# An antibody Fv against a Pseudoxanthomonas thioredoxin family protein

The target is a thioredoxin family protein from Pseudoxanthomonas.

Target sequence: MKKLSSLATMLAACVFAAACSPNVQADPVQPTQTRPAPMAPDFKGIDNWINSSPKNLQDLRGKVVLVEFWTYSCINCVRVMPHVKQWHAKYKDQGLVVIGVHTPEYGYEKKLSNLRAAVQRLGITYPVAQDNGYETWNAYGNRYWPAMYLIDQQGRIVYQHFGEGQYEETEAMIRTLLSSGSVSQRPATSR

Starting Fv: VH: QVQLKESGPGLVQPSQTLSLTCTVSGFSLTKYMVNWVRQATGRGLEWMGGVLAQGIPSYNSALKSRLTITRDTSKSQVFLKMHSLQSEDTATYYCARLDYTDGPQGDFKMAWGQGTTVTVSS VL: DIQMTQSPASLSASLGETVTIECRASEDIKRYLAWYQQKPGKSPQLLIYNADKLETGVPSRFSGSGSGTQYSLKINSLQSEDVASYFCQHPHIWSSTFGGGTKLELK

Modelled complex:
């Protein structure tokens, strides 16, 4: 709910929209603070990894990381998944790493054999981290399935989205972050 | 409005293959899972399987070896094919849409077709 | 797979009585439980979803309750049109399961 500096930041964009009505002056939106975006928590207490060896965010510096919290019986998660799979396929060779953090809703979702079967049925090829103890979930302060966190090349959370939707906005942020890495690796060029 | 209608043969012989069609309207198969459920006379409901919005099939493990569920999204149809019929497969066969909403506590409910009765008899 | 155990298998009651039907899950199903009414020769009709949410058009004399592994359907002030079979369901995209059903009859 309102711990919700991030939501307040998102809602600040909505305050801009209020200007389309009578001359109502919204409270000043605090500019982005001079403080850098928070460092993403690492993966903690992962029971097993599927489709990869264990990962940590220090080794992923220089990559853009999409962390998606999901569980295989979550219909909303399954509906989001084609978009996540498409982003993985489209951007993996450009520096995007997708990591699906599976945090169970039901007790039977904790079984590795059930999770492996679901990963196969859903055609997931990106890394999956089994978070049965909720340690990674809690480290992120996550409250929703599905939830997405975009982590820049310096390991900072720079974008998040909860639930279905905002696919064009999420993909645009992925492209922006990947281009930033491109720009920082070369002398300035035209364009 | 959401509608589902099952069609297929009423009578089939043992060892043959059952083929049923569920024709849907009022929604897209690319947005909702459709299930098959059967009910033998005087008995409970048995979930057979379904096809997810993305086209991935899901099967009851007890039936998986002889059951295939497919769809044609352009015709708004879901198909059930079950091999090696036995007299125990005599039942009313329903298709049903799984409804749900966004959020961690989304709604989970089903909307049912009228059913079609299949008798497996020599 | 989750098993759903429904009781009683049959019951008889008089008009105006309150009846309760029980459904037990083999594991915690997080209140994802639906109740259906089925009249002879008809398809099941949804009454309650998510344990306690009343479907549109269903009379308020129907109510659902429960959490974890234990759930109930309650029919207050039984009406003649309530004569039917009743089923609980845990809907699930990979392994949906139903209770065995309860046949409700008038005395």

The site includes target Tyr72, Ser73, Ile75, Val78 and Arg79, the stretch from Glu105 to Tyr108, and helical Arg121 and Leu122. Numbering is sequential along each chain, and antibody residues are labelled heavy-chain or light-chain. All structures and binding outcomes are computed, with no experiment behind them.

## The CDR-L1 edge and the central loops

Trial 1 makes light-chain Lys30→Arg, where lysine lies against target Glu105 and Tyr106. The substitution spares predicted affinity. Arginine keeps both contacts and adds a salt bridge to Glu105, perhaps too exposed to water to matter. The starting design remains the current lead.

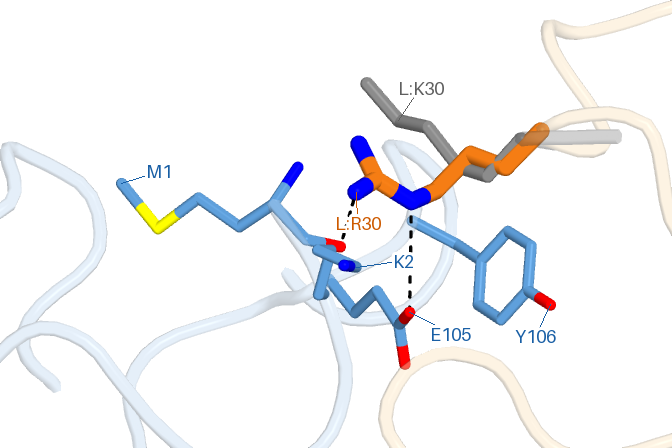
Light-chain Lys30→Arg beside target Glu105 and Tyr106, with the old side chain gray, the new orange and target residues blue. In every panel, a dashed line is a polar contact in that particular model; the text counts only contacts that most of the models share.

Trial 2 pairs heavy-chain Asp102→Trp with light-chain Ile93→Lys. The aspartate sits near the like charge of target Glu164, while the isoleucine touches Ser73, Ile75 and Val78. There is reason to expect far weaker binding. No reliable pose emerges, and blame cannot be divided from this pair alone.

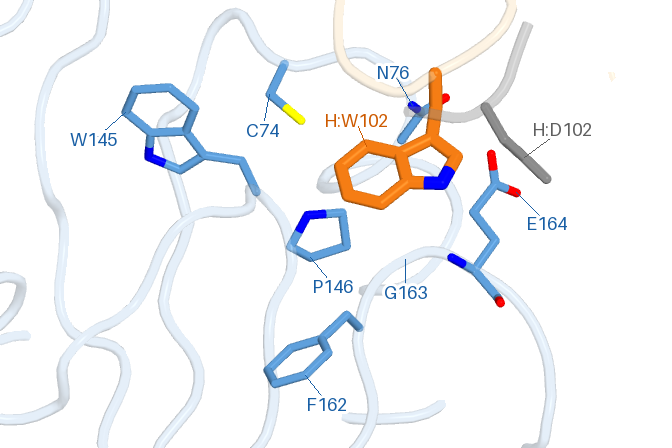
Heavy-chain Asp102→Trp, overlaid on the earlier pose near target Trp145, Phe162 and Glu164.

Trial 3 combines heavy-chain Ile56→Val/Tyr100→Phe/Thr101→Ile with light-chain Glu27→Lys. Ile56 touches target Leu122, Tyr100 lies on Ile75 and hydrogen-bonds to Arg79, Thr101 grazes Asn76, and Glu27 hydrogen-bonds to the Tyr108 backbone. The set is expected to weaken the complex severely. The model finds no dependable placement, possibly because several contacts are disturbed together.

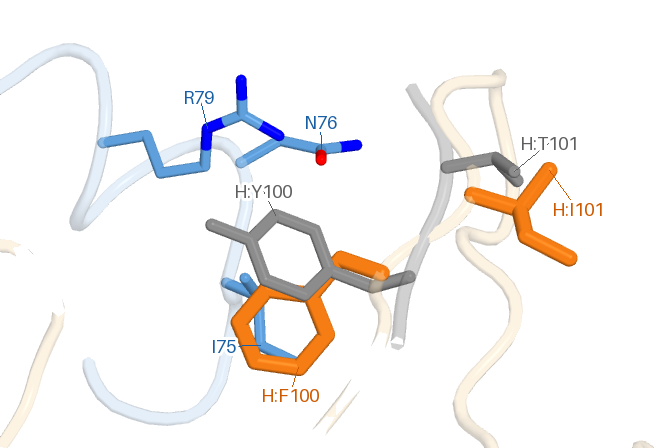
Heavy-chain Tyr100→Phe/Thr101→Ile, overlaid on the earlier pose beside target Ile75, Asn76 and Arg79.

## Around Arg79 and the target's tyrosines

Trial 4 makes heavy-chain Ala53→Glu, at a position with no steady target contact. Predicted engagement intensifies. Glutamate reaches target Arg79 and forms a salt bridge, which probably outweighs the loss of heavy-chain Tyr100's hydrogen bond to that arginine. Light-chain Glu27 also gains a bond to the target's Gly107 backbone. This variant becomes the current lead.

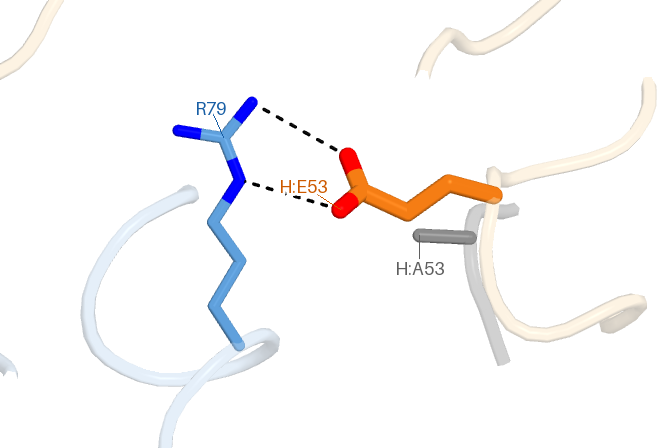
Heavy-chain Ala53→Glu beside target Arg79.

Trial 5 tries light-chain Ile29→Leu, where isoleucine only brushes target Tyr106. The bottom line is essentially unaffected predicted binding. Leucine is equally peripheral, and the lead stands.

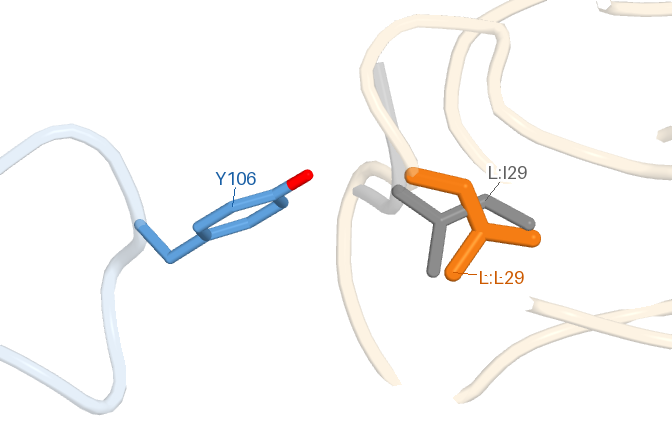
Light-chain Ile29→Leu near target Tyr106, with the old binder overlaid on the new pose.

Trial 6 makes light-chain Glu27→Asp. The glutamate rests on target Tyr108 and hydrogen-bonds to the Gly107 and Tyr108 backbone. The computed verdict is inconsequential. The pose shifts and the shorter aspartate hardly reaches either residue, suggesting that these bonds are dispensable. Glutamate stays.

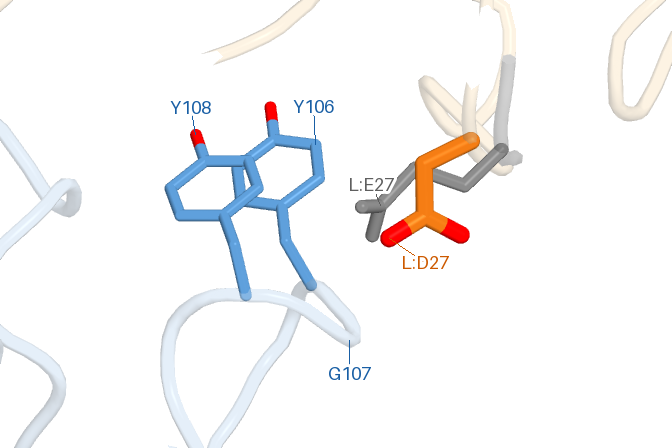
Light-chain Glu27→Asp beside target Tyr106, Gly107 and Tyr108.

Trial 7 joins heavy-chain Asp102→Asn to light-chain Lys30→Arg/Leu33→Val/His92→Asn. Asp102 is near target Glu164, Lys30 touches Glu105 and Tyr106, Leu33 has no steady contact, and His92 packs against and hydrogen-bonds to Ser73 and Tyr108. The substitutions leave predicted affinity about level. Asn102 bonds to Arg79 and Arg30 pairs with Glu105, but Asn92 retains only the Tyr108 bond. Gains and losses may cancel, and nothing is carried forward.

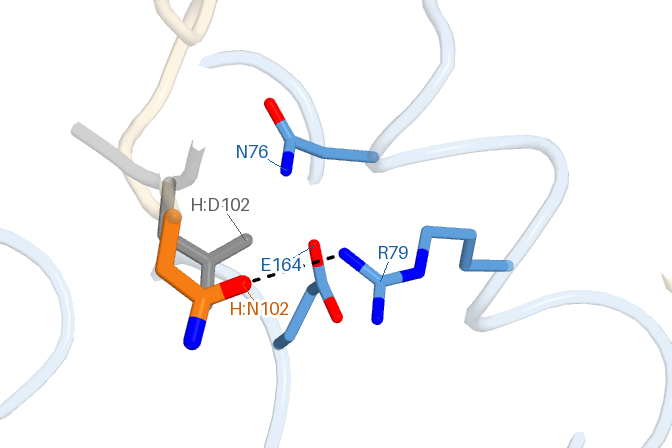
Heavy-chain Asp102→Asn among target Asn76, Arg79 and Glu164.

Trial 8 makes heavy-chain Gln54→Glu, where glutamine now only skims target Val78 and Arg79. There is reason to expect much weaker binding. The pose shifts, and glutamate lies against Pro82 without pairing with Arg79. An unpartnered charge next to heavy-chain Glu53 is a plausible liability.

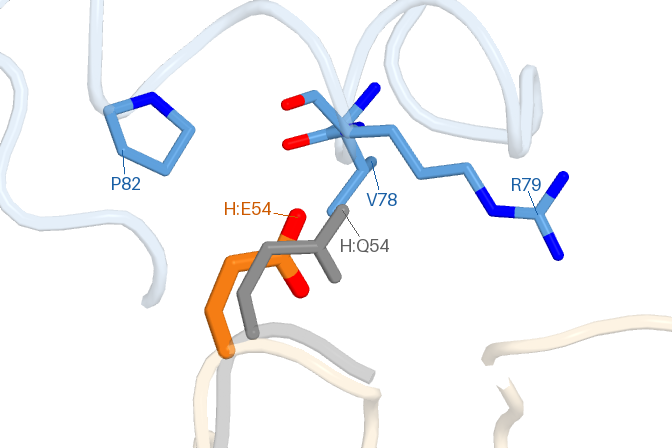
Heavy-chain Gln54→Glu near target Val78, Arg79 and Pro82, with the old binder overlaid on the new pose.

## CDR-L3 and its neighbours

Trial 9 tests light-chain Ile93→Lys alone, replacing a contact with target Ile75. It is expected to weaken the complex drastically. No credible pose remains, probably because a charge is costly against this nonpolar surface. This substitution could by itself account for trial 2.

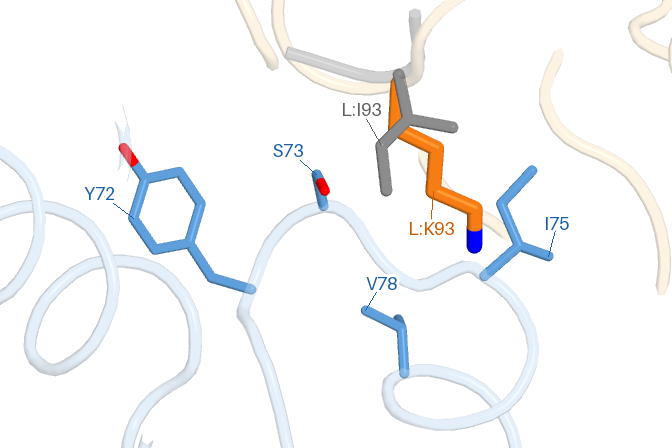
Light-chain Ile93→Lys beside target Tyr72, Ser73, Ile75 and Val78.

Trial 10 makes light-chain Tyr32→Ser/His92→Met. Tyr32 grazes target Glu105 and Tyr106, while His92 hydrogen-bonds to Ser73 and Tyr108. Modelled engagement strengthens. In a shifted pose, methionine packs against Ser73 and Tyr106, light-chain His90 bonds to Tyr108, and heavy-chain Tyr100 regains its Arg79 bond. Heavy-chain Asp102 also escapes Glu164. A smaller side chain and a flexible one may let the loops settle better, though neither earns separate credit. Both enter the current lead.

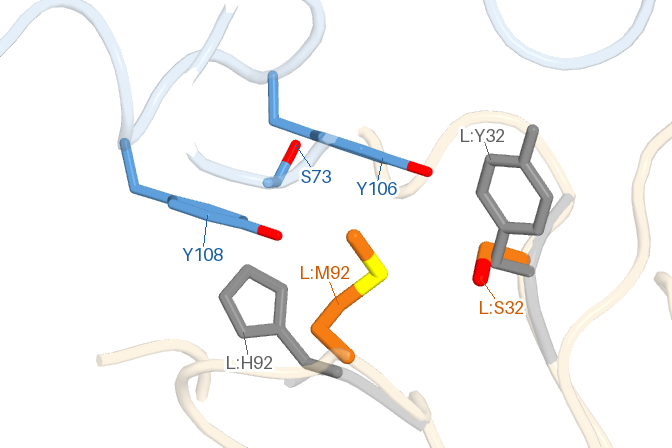
Light-chain Tyr32→Ser/His92→Met near target Ser73, Tyr106 and Tyr108, with the old binder overlaid on the new pose.

Trial 11 combines heavy-chain Pro57→Asn/Gly106→Leu with light-chain Ser32→Asp/Ile93→Thr. Pro57 brushes target Arg121, Gly106 has no steady contact, Ser32 brushes Tyr106, and Ile93 lies on Ser73 and Ile75. The bottom line is far poorer predicted binding. The pose moves, Leu106 meets Ile75, and Thr93 trades its packing for a bond to the Ser73 backbone. Asp32 bonds to Tyr106 but approaches Glu105. That repulsion and the lost isoleucine packing are both suspects.

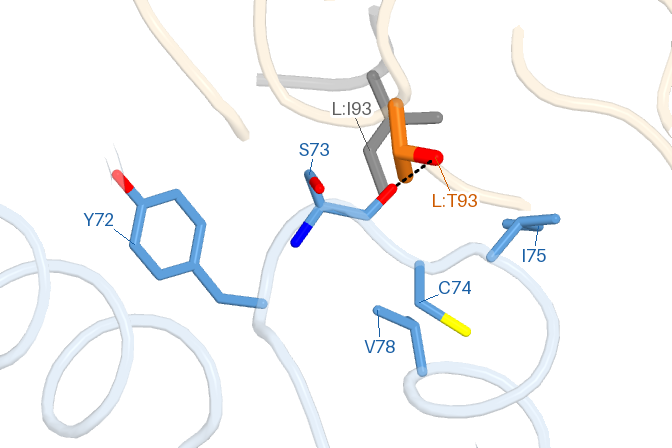
Light-chain Ile93→Thr beside target Ser73, Ile75 and Val78.

## The heavy-chain loops and the Ile75 surface

Trial 12 pairs heavy-chain Tyr100→Val with light-chain His90→Lys. Tyr100 covers target Ile75 and hydrogen-bonds to Arg79, while His90 touches Tyr106 and bonds to Tyr108. The computed verdict is detrimental. In the altered pose, valine keeps only Ile75 and lysine only Tyr106. Each ring apparently links two target residues in a way its replacement does not.

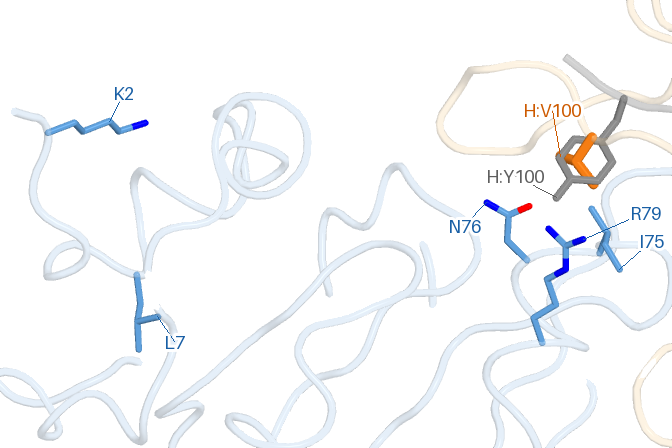
Heavy-chain Tyr100→Val near target Ile75, Asn76 and Arg79.

Trial 13 makes heavy-chain Glu53→Tyr/Asp102→Gln/Gly103→Leu/Phe108→Pro. Glu53 pairs with target Arg79, Asp102 touches Ser6, Gly103 skims Ser5 and Ser6, and Phe108 rests on Ile75. The substitutions compromise predicted affinity. The pose shifts, with Tyr53 against Val78 and Arg79 and Pro108 still on Ile75. The missing salt bridge is a likely contributor, although CDR-H3 changes considerably too.

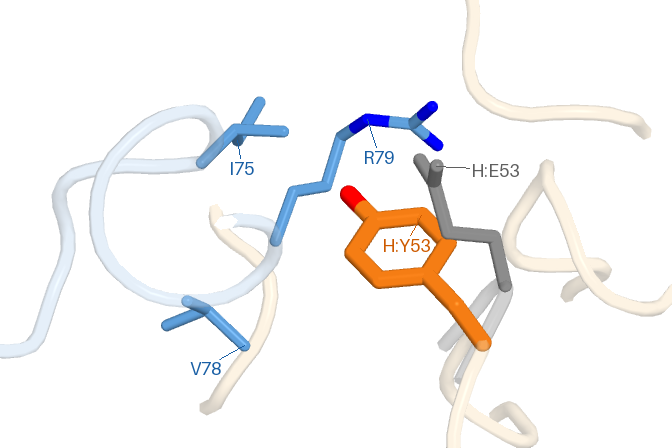
Heavy-chain Glu53→Tyr beside target Ile75, Val78 and Arg79.

Trial 14 combines heavy-chain Leu98→Phe/Thr101→Asn with light-chain Ile29→Leu/Ser96→Thr. Thr101 grazes target Ser6 and Ile29 grazes Tyr106, while the others make no steady contact. There is reason to expect stronger binding. The new side chains hardly meet the target, but the pose shifts: light-chain Met92 exchanges Tyr106 for Tyr108, and heavy-chain Tyr100 loses its Arg79 bond. These contacts do not explain the gain, which may come from loop shape. All four substitutions join the current lead.

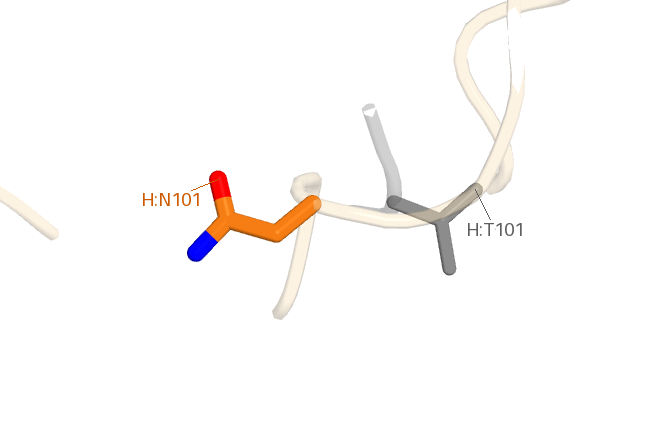
Heavy-chain Thr101→Asn, with no target residue close enough to draw.

Trial 15 makes light-chain Leu29→Val/Ile93→Tyr. Leu29 brushes target Tyr106, and Ile93 now only skims Tyr72, Ser73, Ile75 and Val78. The pair is expected to weaken the complex greatly. Tyrosine packs against the last three and bonds to the Tyr72 backbone, yet light-chain Glu27 loses Gly107 and light-chain Met92 loses Ser73. The bulky ring may push its neighbours out of place, though valine's share is unknown.

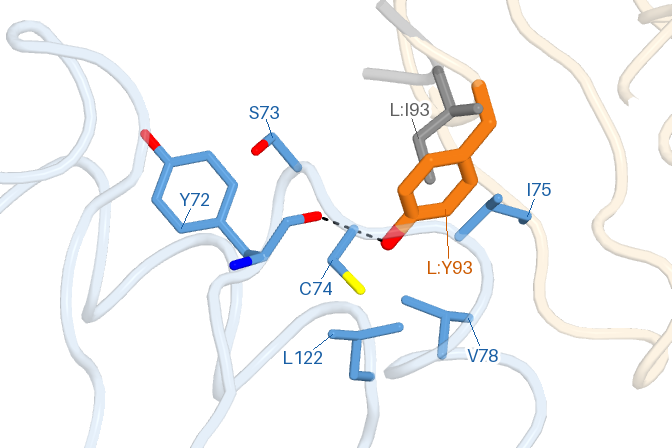
Light-chain Ile93→Tyr among target Tyr72, Ser73, Ile75 and Val78.

Trial 16 makes heavy-chain Leu52→Phe, where leucine just reaches target Val78. Predicted engagement persists about unchanged. Phenylalanine covers Ile75 and Val78, and neighbouring CDR-H2 residues gain contacts, but the contacts leave the lack of benefit unexplained. Leucine stays.

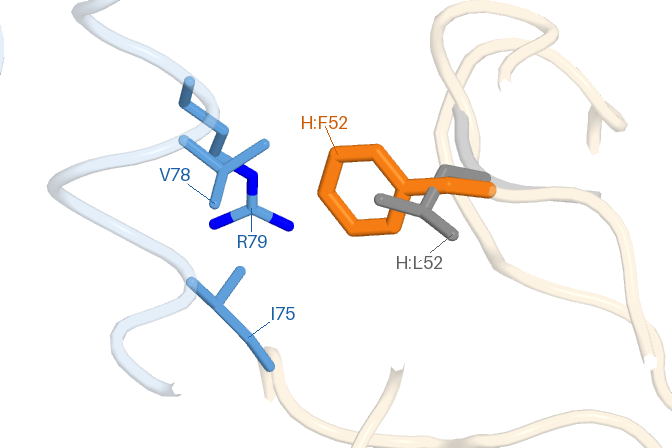
Heavy-chain Leu52→Phe beside target Ile75, Val78 and Arg79.

## The assembled interface

The best design comes from trial 14 and carries heavy-chain Ala53→Glu/Leu98→Phe/Thr101→Asn and light-chain Ile29→Leu/Tyr32→Ser/His92→Met/Ser96→Thr. It is predicted to bind far better than the start, with a confidently modelled interface.

Final Fv: VH: QVQLKESGPGLVQPSQTLSLTCTVSGFSLTKYMVNWVRQATGRGLEWMGGVLEQGIPSYNSALKSRLTITRDTSKSQVFLKMHSLQSEDTATYYCARFDYNDGPQGDFKMAWGQGTTVTVSS VL: DIQMTQSPASLSASLGETVTIECRASEDLKRSLAWYQQKPGKSPQLLIYNADKLETGVPSRFSGSGSGTQYSLKINSLQSEDVASYFCQHPMIWSTTFGGGTKLELK

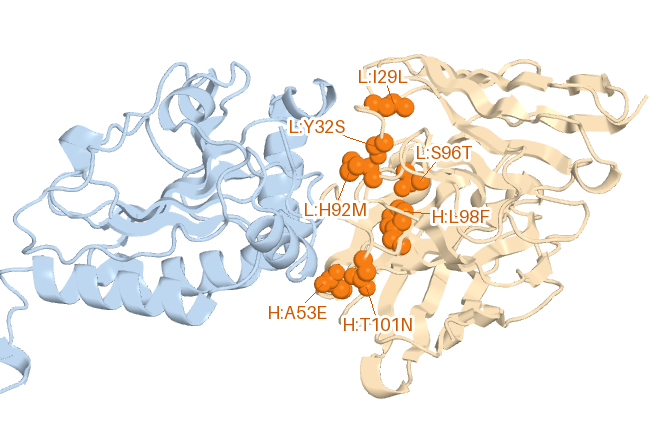
The final complex, with the target pale blue, the binder pale orange and side chains that differ from the start as orange spheres.

The predictions favor an acid at heavy-chain 53 facing target Arg79, the only gain traced to a single substitution. The best design covers target Ile75 with aromatic heavy-chain Tyr100 and Phe108. It meets the target's Tyr106 and Tyr108 with hydrogen-bonding light-chain His90 and the jointly favored small Ser32 and flexible Met92. Light-chain Trp94, never varied, spans target Tyr72, Arg121 and Leu122.

The predictions also favor keeping nonpolar isoleucine at light-chain 93, since every variant replacing it fares far worse. They argue against lysine there and glutamate at heavy-chain 54, and more tentatively against an acid at light-chain 32 near target Glu105. Extra contacts alone, whether from arginine at light-chain 30 or phenylalanine at heavy-chain 52, bring no predicted gain.